A proline on a helical face is the most distinctive residue of this site: a rigid, greasy foothold among threonines and charged side chains. The target is a DUF2785 domain-containing protein from Bacillales, and the binder is a nanobody. The structures and the binding outcomes here are all computed, and nothing has been measured in the laboratory.

Target sequence: MNDTRTKLMLDLQRIEKDEYQLREGEQHQNFLPLLLQHIGDPQPELRDNLIYPMFYMWIKEENRFSGEELRSLLTVLTDENHLFYNIGSEDDPSVITRTFSALPIALIVQRHRQNPFFNQEEIEQLMHAMLRYYKEEKDLRGYLSIGGWAHSASHGADVFVELVQCEESSVAMLREVLLAISGMLHNGRHIFSDEDDERLVKDRGYDD
Starting nanobody sequence: EVQLVESGGGLVQAGGSLRLSCVASGITLSRNTLAWYRQPPGNERDWVATIGSRRTNYADSVKGRFTVSRDNAKNTLYLQMNSLEPEDTATYYCWDWANAIWGQGTLVTVSS

Structure prediction before any mutation:
């Protein structure tokens, strides 16, 4: 509904202006479903400038989510309405929802690295989900005529950079990540922007 | 009209079992990430379990004792609760992340 989207934009603009402080009676959980519903919004003002910074501030800077909440949020972000939304599709805007779902996933892994709350099985499950995402994603456009920057390769690489630094990652998983990134660099060499290439090169820095 | 309706709560002795159900109407639960929460008396709502298409996650306090599952043909989410302890006493709510709706809750009381 346009009214719900407009109200979200106004609320997030207010929160940003208040240095990400919430009013009495507000909790981050009240906004979370709407952040997720609009995570792939076609307008960068909402998606890039308001929604992603809310995830960044609340997950990383203000630590508003418990480890248990982050495990639940990861399950939502990796579902068929987010990271895997219409996966395999090309020439439509569904890629935006997929790639922008990867961004808070990387934040969650960063948070885990700071103060662990995942066990090894959970990290391996996420690693396999991200490898599947790279394998099934067919839309490698960096910029869309509608919706702006997509960056599917770069946003996936951000998650892999965090995962390979986790103590829970095995040597076998690290090899799979390197192969996936190398394949992405080869396939996307003529399509990706300089920004995308820089992110993939960062992952290669962990090769030894 | 869209709603989630929980059932199966009641009074049970410590060590016992209960199975909660959450039936959806007006929406389809398949492919949605769903969750169970609980609100102990006088406390805030706590996360219990989340079920997605390929993974399930549990709060540490219930892992090994509770099992979340779904039956898409019946449009129903389940919570099997075993080895119940008095601290499991709470009103249990189901939640649909895709539609951002809560059920009305079902009370579980575990006596010592």
């Amino acid at each position: 509904m346009n009214d719900t989207r407009t109200k979200l934009m106004l609320d997030l603009q207010r929160i940003e202006k208040d240095e990400y402080q919430l009013r009495e009676g507000e909790q981050h959980q009240n906004f979370l479903p709407l952040l997720l519903q609009h995570i792939g919004d076609p307008q960068p003002e909402l998606r890039d400038n308001l929604i992603y910074p809310m995830f960044y501030m609340w997950i990383k800077e203000e630590n508003r989510f418990s480890g248990e909440e982050l495990r639940s949020l990861l399950t939502v972000l990796t579902d068929e309405n987010h990271l895997f939304y219409n996966i395999g599709s090309e020439d439509d805007p569904s890629v935006i929802t997929r790639t922008f779902s990867a961004l808070p996933i990387a934040l969650i892994v960063q948070r885990h690295r700071q103060n662990p709350f995942f066990n090894q099985e959970e990290i391996e499950q996420l690693m396999h989900a991200m490898l599947r995402y790279y394998k099934e994603e067919k839309d490698l456009r960096g910029y869309l005529s509608i919706g702006g920057w997509a960056h599917s390769a770069s946003h996936g690489a951000d998650v892999f950079v965090e995962l390979v630094q986790c103590e829970e990652s095995s040597v076998a998983m690290l090899r799979e990540v390197l192969l996936a990134i190398s394949g992405m660099l080869h396939n996307g060499r003529h399509i990706f922007s300089d920004e995308d290439d820089e992110r993939l090169v960062k992952d290669r820095g962990y090769d030894d | 009209e869209v709603q989630l309706v929980e059932s199966g709560g009641g009074l049970v002795q410590a060590g016992g079992s209960l199975r909660l159900s959450c039936v959806a109407s007006g929406i389809t639960l398949s492919r949605n990430t769903l969750a169970w929460y609980r609100q102990p008396p006088g406390n805030e709502r706590d996360w219990v379990a989340t079920i997605g298409s390929r993974r399930t996650n549990y709060a540490d306090s219930v892992k090994g004792r509770f099992t979340v599952s779904r039956d898409n043909a019946k449009n129903t989410l389940y919570l099997q609760m075993n080895s119940l302890e008095p601290e499991d006493t709470a009103t249990y709510y189901c939640w649909d992340w895709a539609n951002a709706i809560w059920g009305q809750g079902t009370l579980v009381t575990v006596s010592s």

Residues are numbered sequentially along each chain as shown. The proline is the target's P33, and in the starting model three binder residues from CDR3 rest against it: W95, W97 and A100. W97 also reaches the target's L32, L36 and V76. CDR1 and CDR2 cover a neighboring stretch, where binder T33 meets the target's T75, V76 and D79, and binder T50 meets S72 and T75. At the edge, binder D60 forms a salt bridge with the target's R71. The starting design is the first running best, and each design below is compared with the running best at that point.

What happens if T33N in CDR1, R54Q in CDR2 and W95S in CDR3 are made together?

Prediction: The triple mutation is predicted to destabilize the complex strongly, so the running best stays. Before it, T33 touches the target's T75 and V76 and hydrogen-bonds to D79, R54 lies against R132 despite their like charges, and W95 covers P33. The model gives no reliable placement for the new side chains. Serine offers much less nonpolar surface than tryptophan, which may contribute, but the three effects cannot be separated.

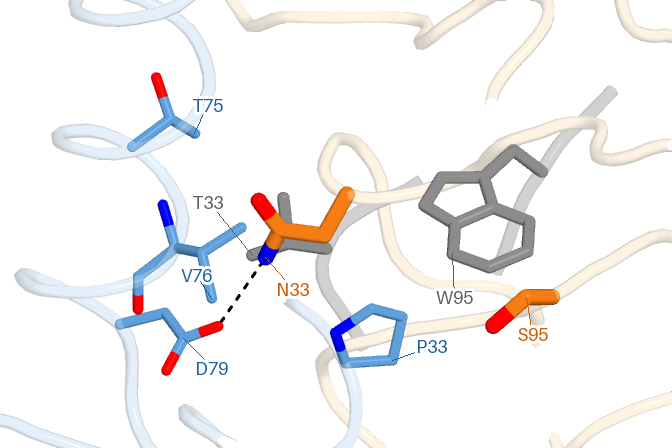
T33N and W95S are shown with the target's P33, T75, V76 and D79; old side chains are gray, new ones orange and target residues blue. In every panel, a dashed line is a polar contact in that particular model; the text goes by what most predictions agree on, which may be fewer bonds.

Does R31 in CDR1 matter if it is cut back to glycine, R31G?

Prediction: Binding is predicted to stay about the same, and the running best is kept. R31 makes only slight contact with the target's E80 and N81, and G31 is no closer. The likely reason is that the arginine side chain contributes little in this pose, so little is lost with it.

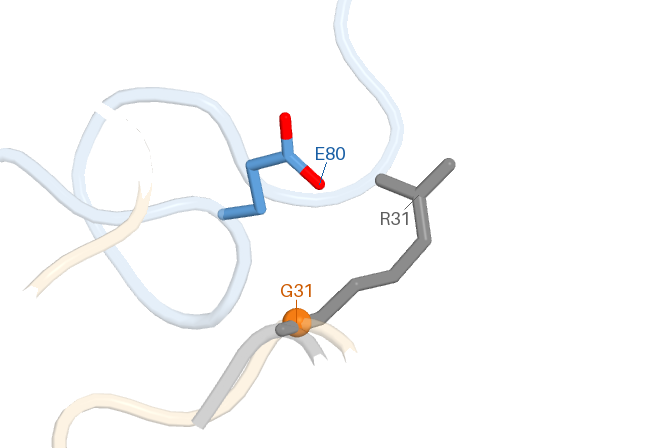
R31G is shown with the target's E80.

Can T33 give way to a larger side chain that also carries a hydroxyl, T33Y?

Prediction: This design is predicted to bind far worse, and it is not carried forward. T33 sits against the target's T75 and V76 and hydrogen-bonds to D79, while Y33 has no dependable modelled position. Tyrosine keeps a hydroxyl but adds a bulky ring, so size is the probable problem.

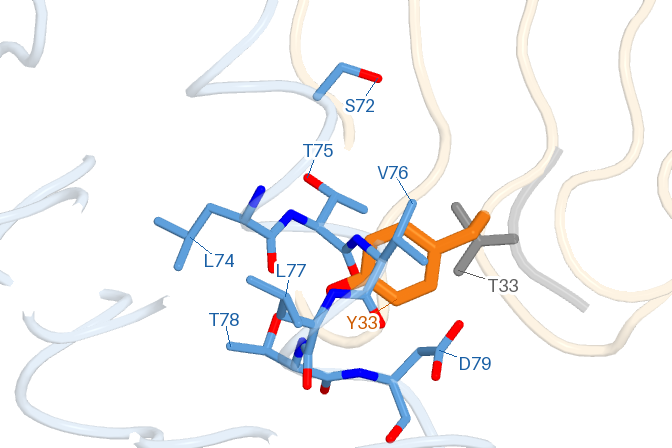
T33Y is laid onto the earlier design's pose, with the target's S72, L74, T75, V76, L77, T78 and D79.

How does the interface respond to T33N in CDR1 combined with I51V and G52V in CDR2?

Prediction: The calculation strongly disfavors the combination, and the running best is unchanged. T33 has the contacts already described, while I51 and G52 only graze the target's T75. No trustworthy arrangement emerges for the three replacements. Valine is bulkier than glycine, so crowding at position 52 is possible, but the design cannot assign the loss to any one mutation.

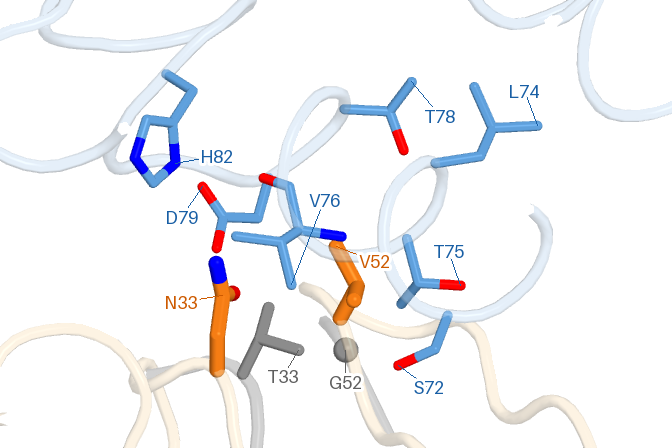
T33N and G52V are laid onto the earlier design's pose, with the target's S72, L74, T75, V76, T78, D79 and H82.

Is the positive charge of R55 in CDR2 needed, or will the neutral R55Q do?

Prediction: The change is predicted to be neutral, so the running best stays in place. R55 rests against the target's T75, and Q55 hydrogen-bonds to that same threonine. One polar contact appears to stand in for the other, which suggests that the charge itself is not essential here.

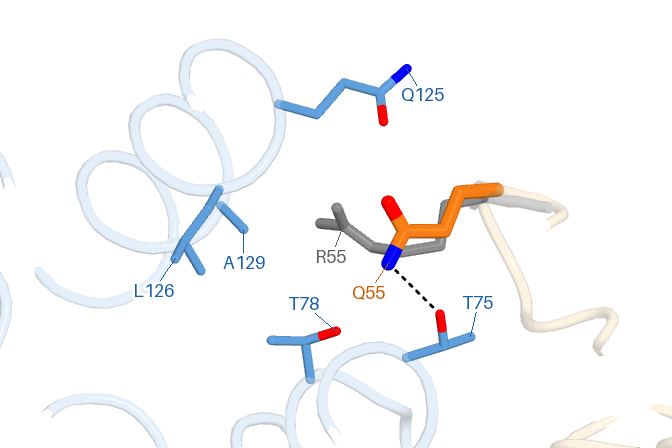
R55Q is shown with the target's T75, T78, Q125, L126 and A129.

What does a polar side chain do at A59, near the end of CDR2, in A59N?

Prediction: This mutation is predicted to bind worse, and the design is set aside. A59 lies at the margin of the target's E68 and R71; N59 keeps only a light touch on E68, although neighboring D60 now also leans on E68. The larger, polar asparagine may fit this spot less well than alanine, since the added contact brings no predicted benefit.

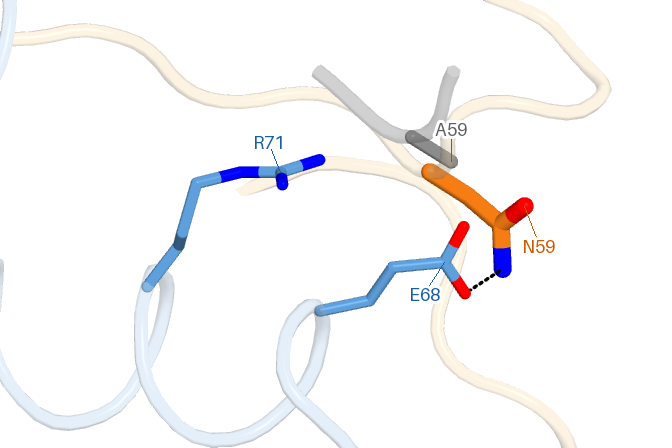
A59N is shown with the target's E68 and R71.

What if N32D and T33V in CDR1 are joined by T50V in CDR2?

Prediction: The complex is predicted to be strongly destabilized, and the running best remains. N32 is only near the target's N81, but T33 hydrogen-bonds to D79 and T50 hydrogen-bonds to S72. The new side chains cannot be placed with confidence. Valine has no hydroxyl, so both of those hydrogen bonds would be lost from the side chains; that is a plausible cause, though N32D changes at the same time.

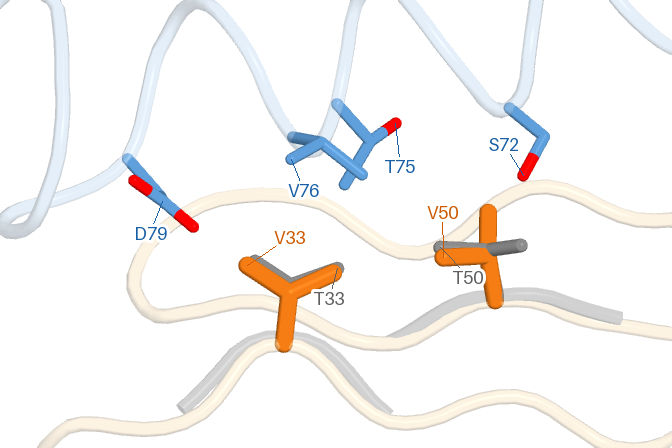
T33V and T50V are laid onto the earlier design's pose, with the target's S72, T75, V76 and D79.

Does exchanging one aromatic residue for a larger one in CDR2, Y58W, change anything?

Prediction: The mutation is favored by the calculation, and this design becomes the running best. The backbone of residue 58 hydrogen-bonds to the target's R71 both before and after, so that contact does not explain the gain. The side chain makes no listed contact of its own, and the cause stays open.

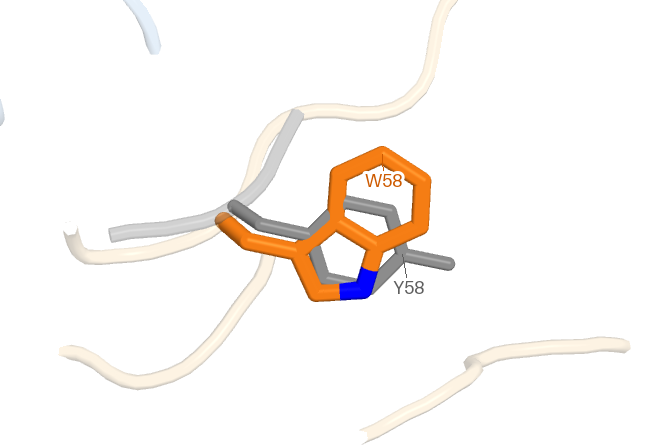
Y58W is shown; no target residue is close enough to be drawn.

With W58 now in place, what follows from R31L in CDR1 plus G52R and A59G in CDR2?

Prediction: The trio is predicted to bind far worse, and W58 carries on without it. In the new running best, R31 forms a salt bridge with the target's E80, G52 skims T75, and A59 lies near E68 and R71. The variant has no clear modelled pose. Leucine cannot keep a salt bridge, which may be part of the loss, but G52R and A59G could matter as much.

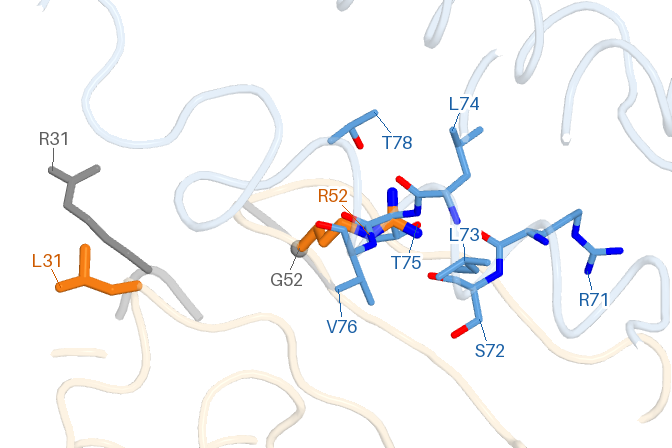
G52R and R31L are laid onto the earlier design's pose, with the target's R71, S72, L73, L74, T75, V76 and T78.

Can CDR1 become greasier through N32L and T33I, with I51N added in CDR2?

Prediction: The calculation disfavors this design by a wide margin, and the running best holds. T33 now touches the target's V76 and hydrogen-bonds to D79, while N32 and I51 stay peripheral, near N81 and T75. No replacement has a pose worth interpreting. Isoleucine lacks the hydroxyl that threonine offers beside an acidic residue, a likely handicap, though the other two mutations cloud the verdict.

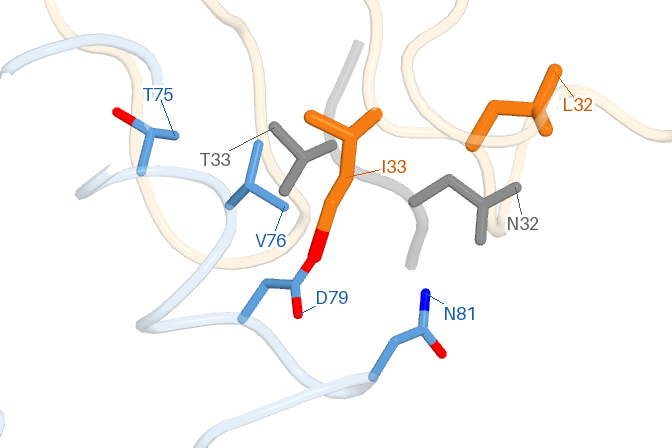
T33I and N32L are shown with the target's T75, V76, D79 and N81.

Could an aromatic ring replace the charge at position 31, as in R31W?

Prediction: This single mutation is predicted to destabilize the complex strongly, and R31 is retained. The salt bridge to the target's E80 disappears, W31 finds no lasting contact, and binder R55 also loses its hold on L74. A neutral ring cannot replace the ionic contact. Since glycine was tolerated earlier, in a design with Y58, the bulk of tryptophan may add to the harm.

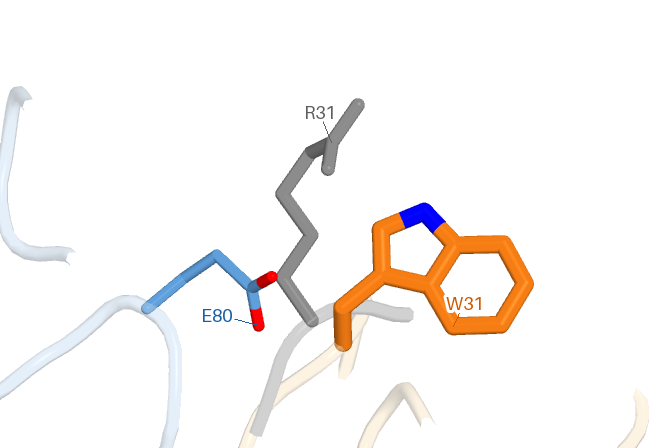
R31W is shown with the target's E80.

What do T33H in CDR1 and G52N and R54D in CDR2 do as a group?

Prediction: The group is predicted to bind far worse, so nothing is carried forward. T33 holds V76 and D79 of the target, G52 brushes T75, and R54 lies against R132. R54D would put opposite charges near each other, yet the model finds no secure pose in which to see it. Any benefit from that pairing is evidently not enough to rescue the set.

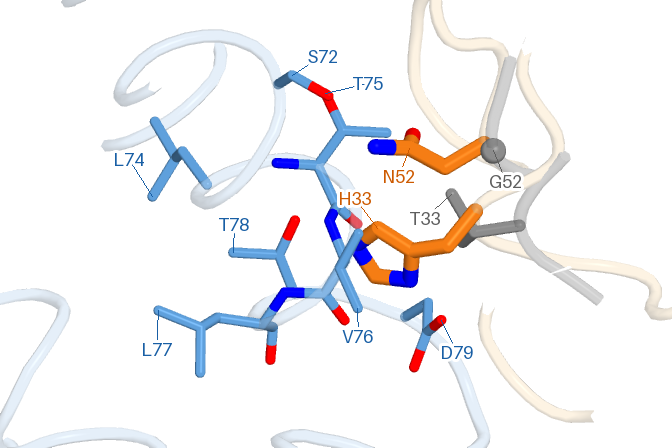
T33H and G52N are laid onto the earlier design's pose, with the target's S72, L74, T75, V76, L77, T78 and D79.

Would a branched, nonpolar side chain suit position 59, in A59I?

Prediction: The mutation is strongly disfavored by the calculation, and A59 stays. I59 presses on the target's E68, binder N32 gains a hydrogen bond to N81, and R55 trades its contact with L74 for a hydrogen bond to Q125. These gains do not account for the poor result. One possibility is that a larger nonpolar group is unwelcome beside charged E68 and R71.

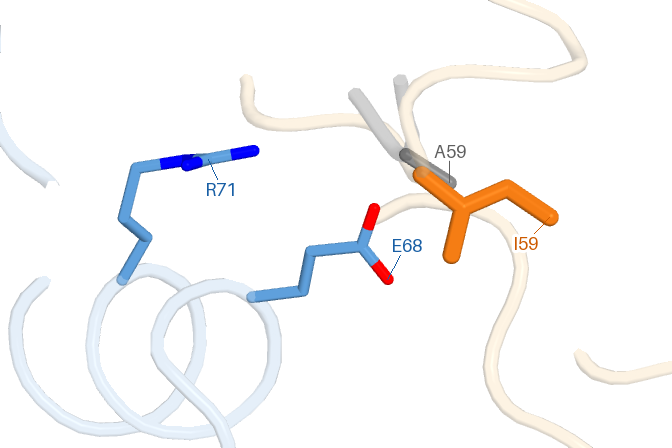
A59I is shown with the target's E68 and R71.

And T33H by itself, without companions?

Prediction: The lone mutation is predicted to destabilize the complex strongly, leaving the running best as it was. T33's contact with the target's V76 and its hydrogen bond to D79 have no confident counterpart for H33. Histidine is polar but considerably larger than threonine, so poor fit is the likeliest reading, as it is for tyrosine.

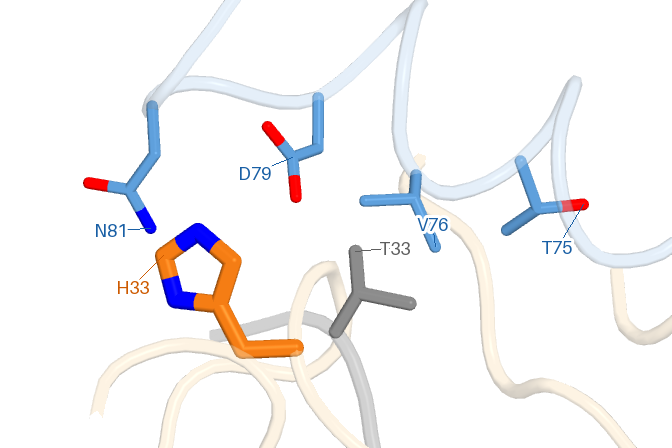
T33H is laid onto the earlier design's pose, with the target's T75, V76, D79 and N81.

How does CDR2 fare with I51A, G52I and R54H together?

Prediction: This design is predicted to bind far worse and is dropped. I52 gains contact with the target's T75 and D79, W47 reaches R71, and A100 settles on P33. Against that, A51 loses its slight touch on T75, H54 hardly meets R132, and R55 comes away from both L74 and T75. The loss of R55's contacts may outweigh the gains, but no single mutation can be blamed.

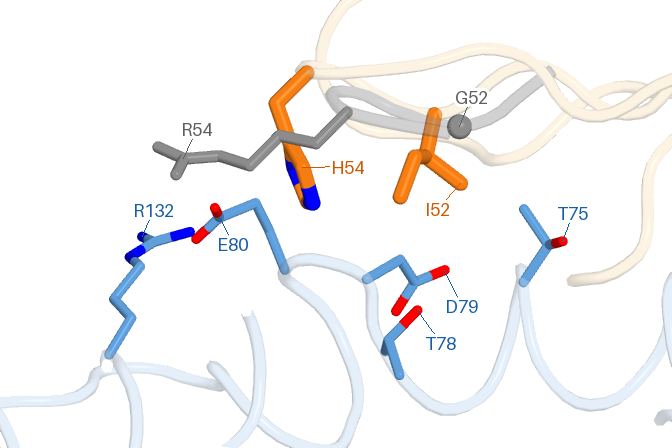
G52I and R54H are shown with the target's T75, T78, D79, E80 and R132.

What comes of T33S in CDR1, R54V in CDR2 and A100I in CDR3 at once?

Prediction: The combination is predicted to stabilize the complex, and it becomes the running best. S33 keeps both the contact with the target's V76 and the hydrogen bond to D79. V54 only skims T78 and R132, removing a like charge, while I100 now rests firmly on P33. Binder N32 also hydrogen-bonds to N81, and S53 meets E80. Added nonpolar contact at P33 may help, but credit belongs to the set.

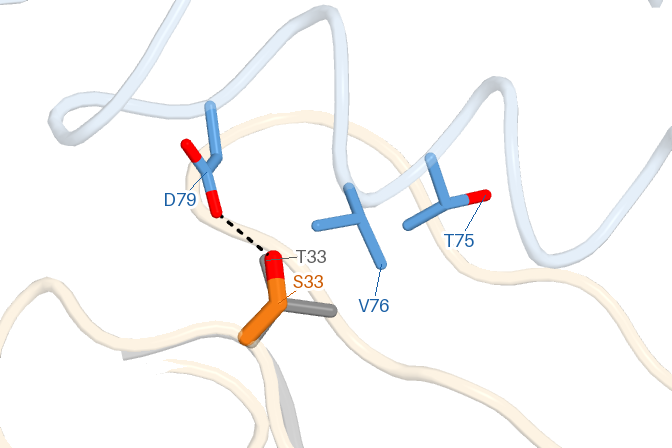
T33S is shown with the target's T75, V76 and D79.

Do T50Y and A59Y in CDR2, with W97R in CDR3, improve on that?

Prediction: They do not; the trio is predicted to bind far worse, and the running best stands. T50 hydrogen-bonds to the target's S72, A59 borders E68 and R71, and W97 spans L32, P33, L36 and V76. The variant has no convincing pose. Arginine puts a charge where tryptophan meets a nonpolar patch, a probable liability, though both tyrosines may also contribute.

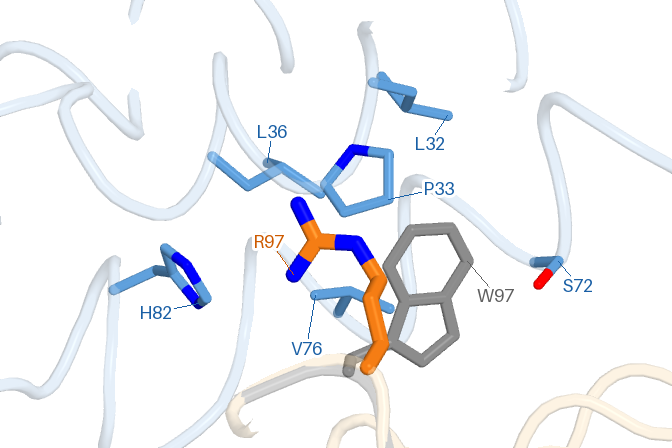
W97R is laid onto the earlier design's pose, with the target's L32, P33, L36, S72, V76 and H82.

The overall best is therefore the design carrying T33S, R54V, Y58W and A100I, predicted to bind far better than the starting nanobody.

Final nanobody sequence: EVQLVESGGGLVQAGGSLRLSCVASGITLSRNSLAWYRQPPGNERDWVATIGSVRTNWADSVKGRFTVSRDNAKNTLYLQMNSLEPEDTATYYCWDWANIIWGQGTLVTVSS

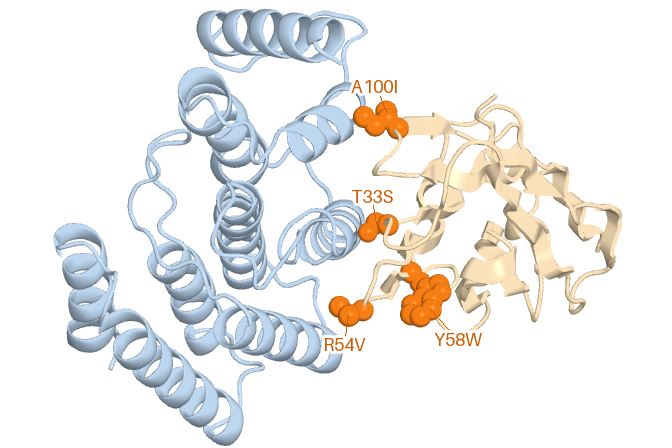
The whole final complex is shown with the target pale blue, the binder pale orange and the side chains that differ from the start as orange spheres.

What does this target want from a binder? At its nonpolar patch, around L32, P33, L36 and V76, the predictions favor broad hydrophobic side chains: W95 and W97, with I100 beside them. Replacing either tryptophan appears only in losing groups, so their individual weight is unproven, as is the separate value of I100.

Next to the target's V76 and D79, binder position 33 calls for a small side chain with a hydroxyl. Threonine and serine both serve, whereas tyrosine and histidine fail even alone; asparagine, valine and isoleucine fail in company. T50, which meets S72 and T75, is best kept, though its replacements were never isolated.

By the target's E68 and R71, the predictions favor W58 and a small A59, since asparagine and isoleucine each do worse there alone. D60 keeps its salt bridge with R71 throughout the final model and was never varied. Position 55 accepts arginine or glutamine. At position 31, arginine can pair with E80 and tryptophan is to be avoided; glycine was neutral, but only before W58 arrived. Near R132, valine at position 54 is acceptable within the winning set, and changes at I51 and G52 have only been seen in groups that lose.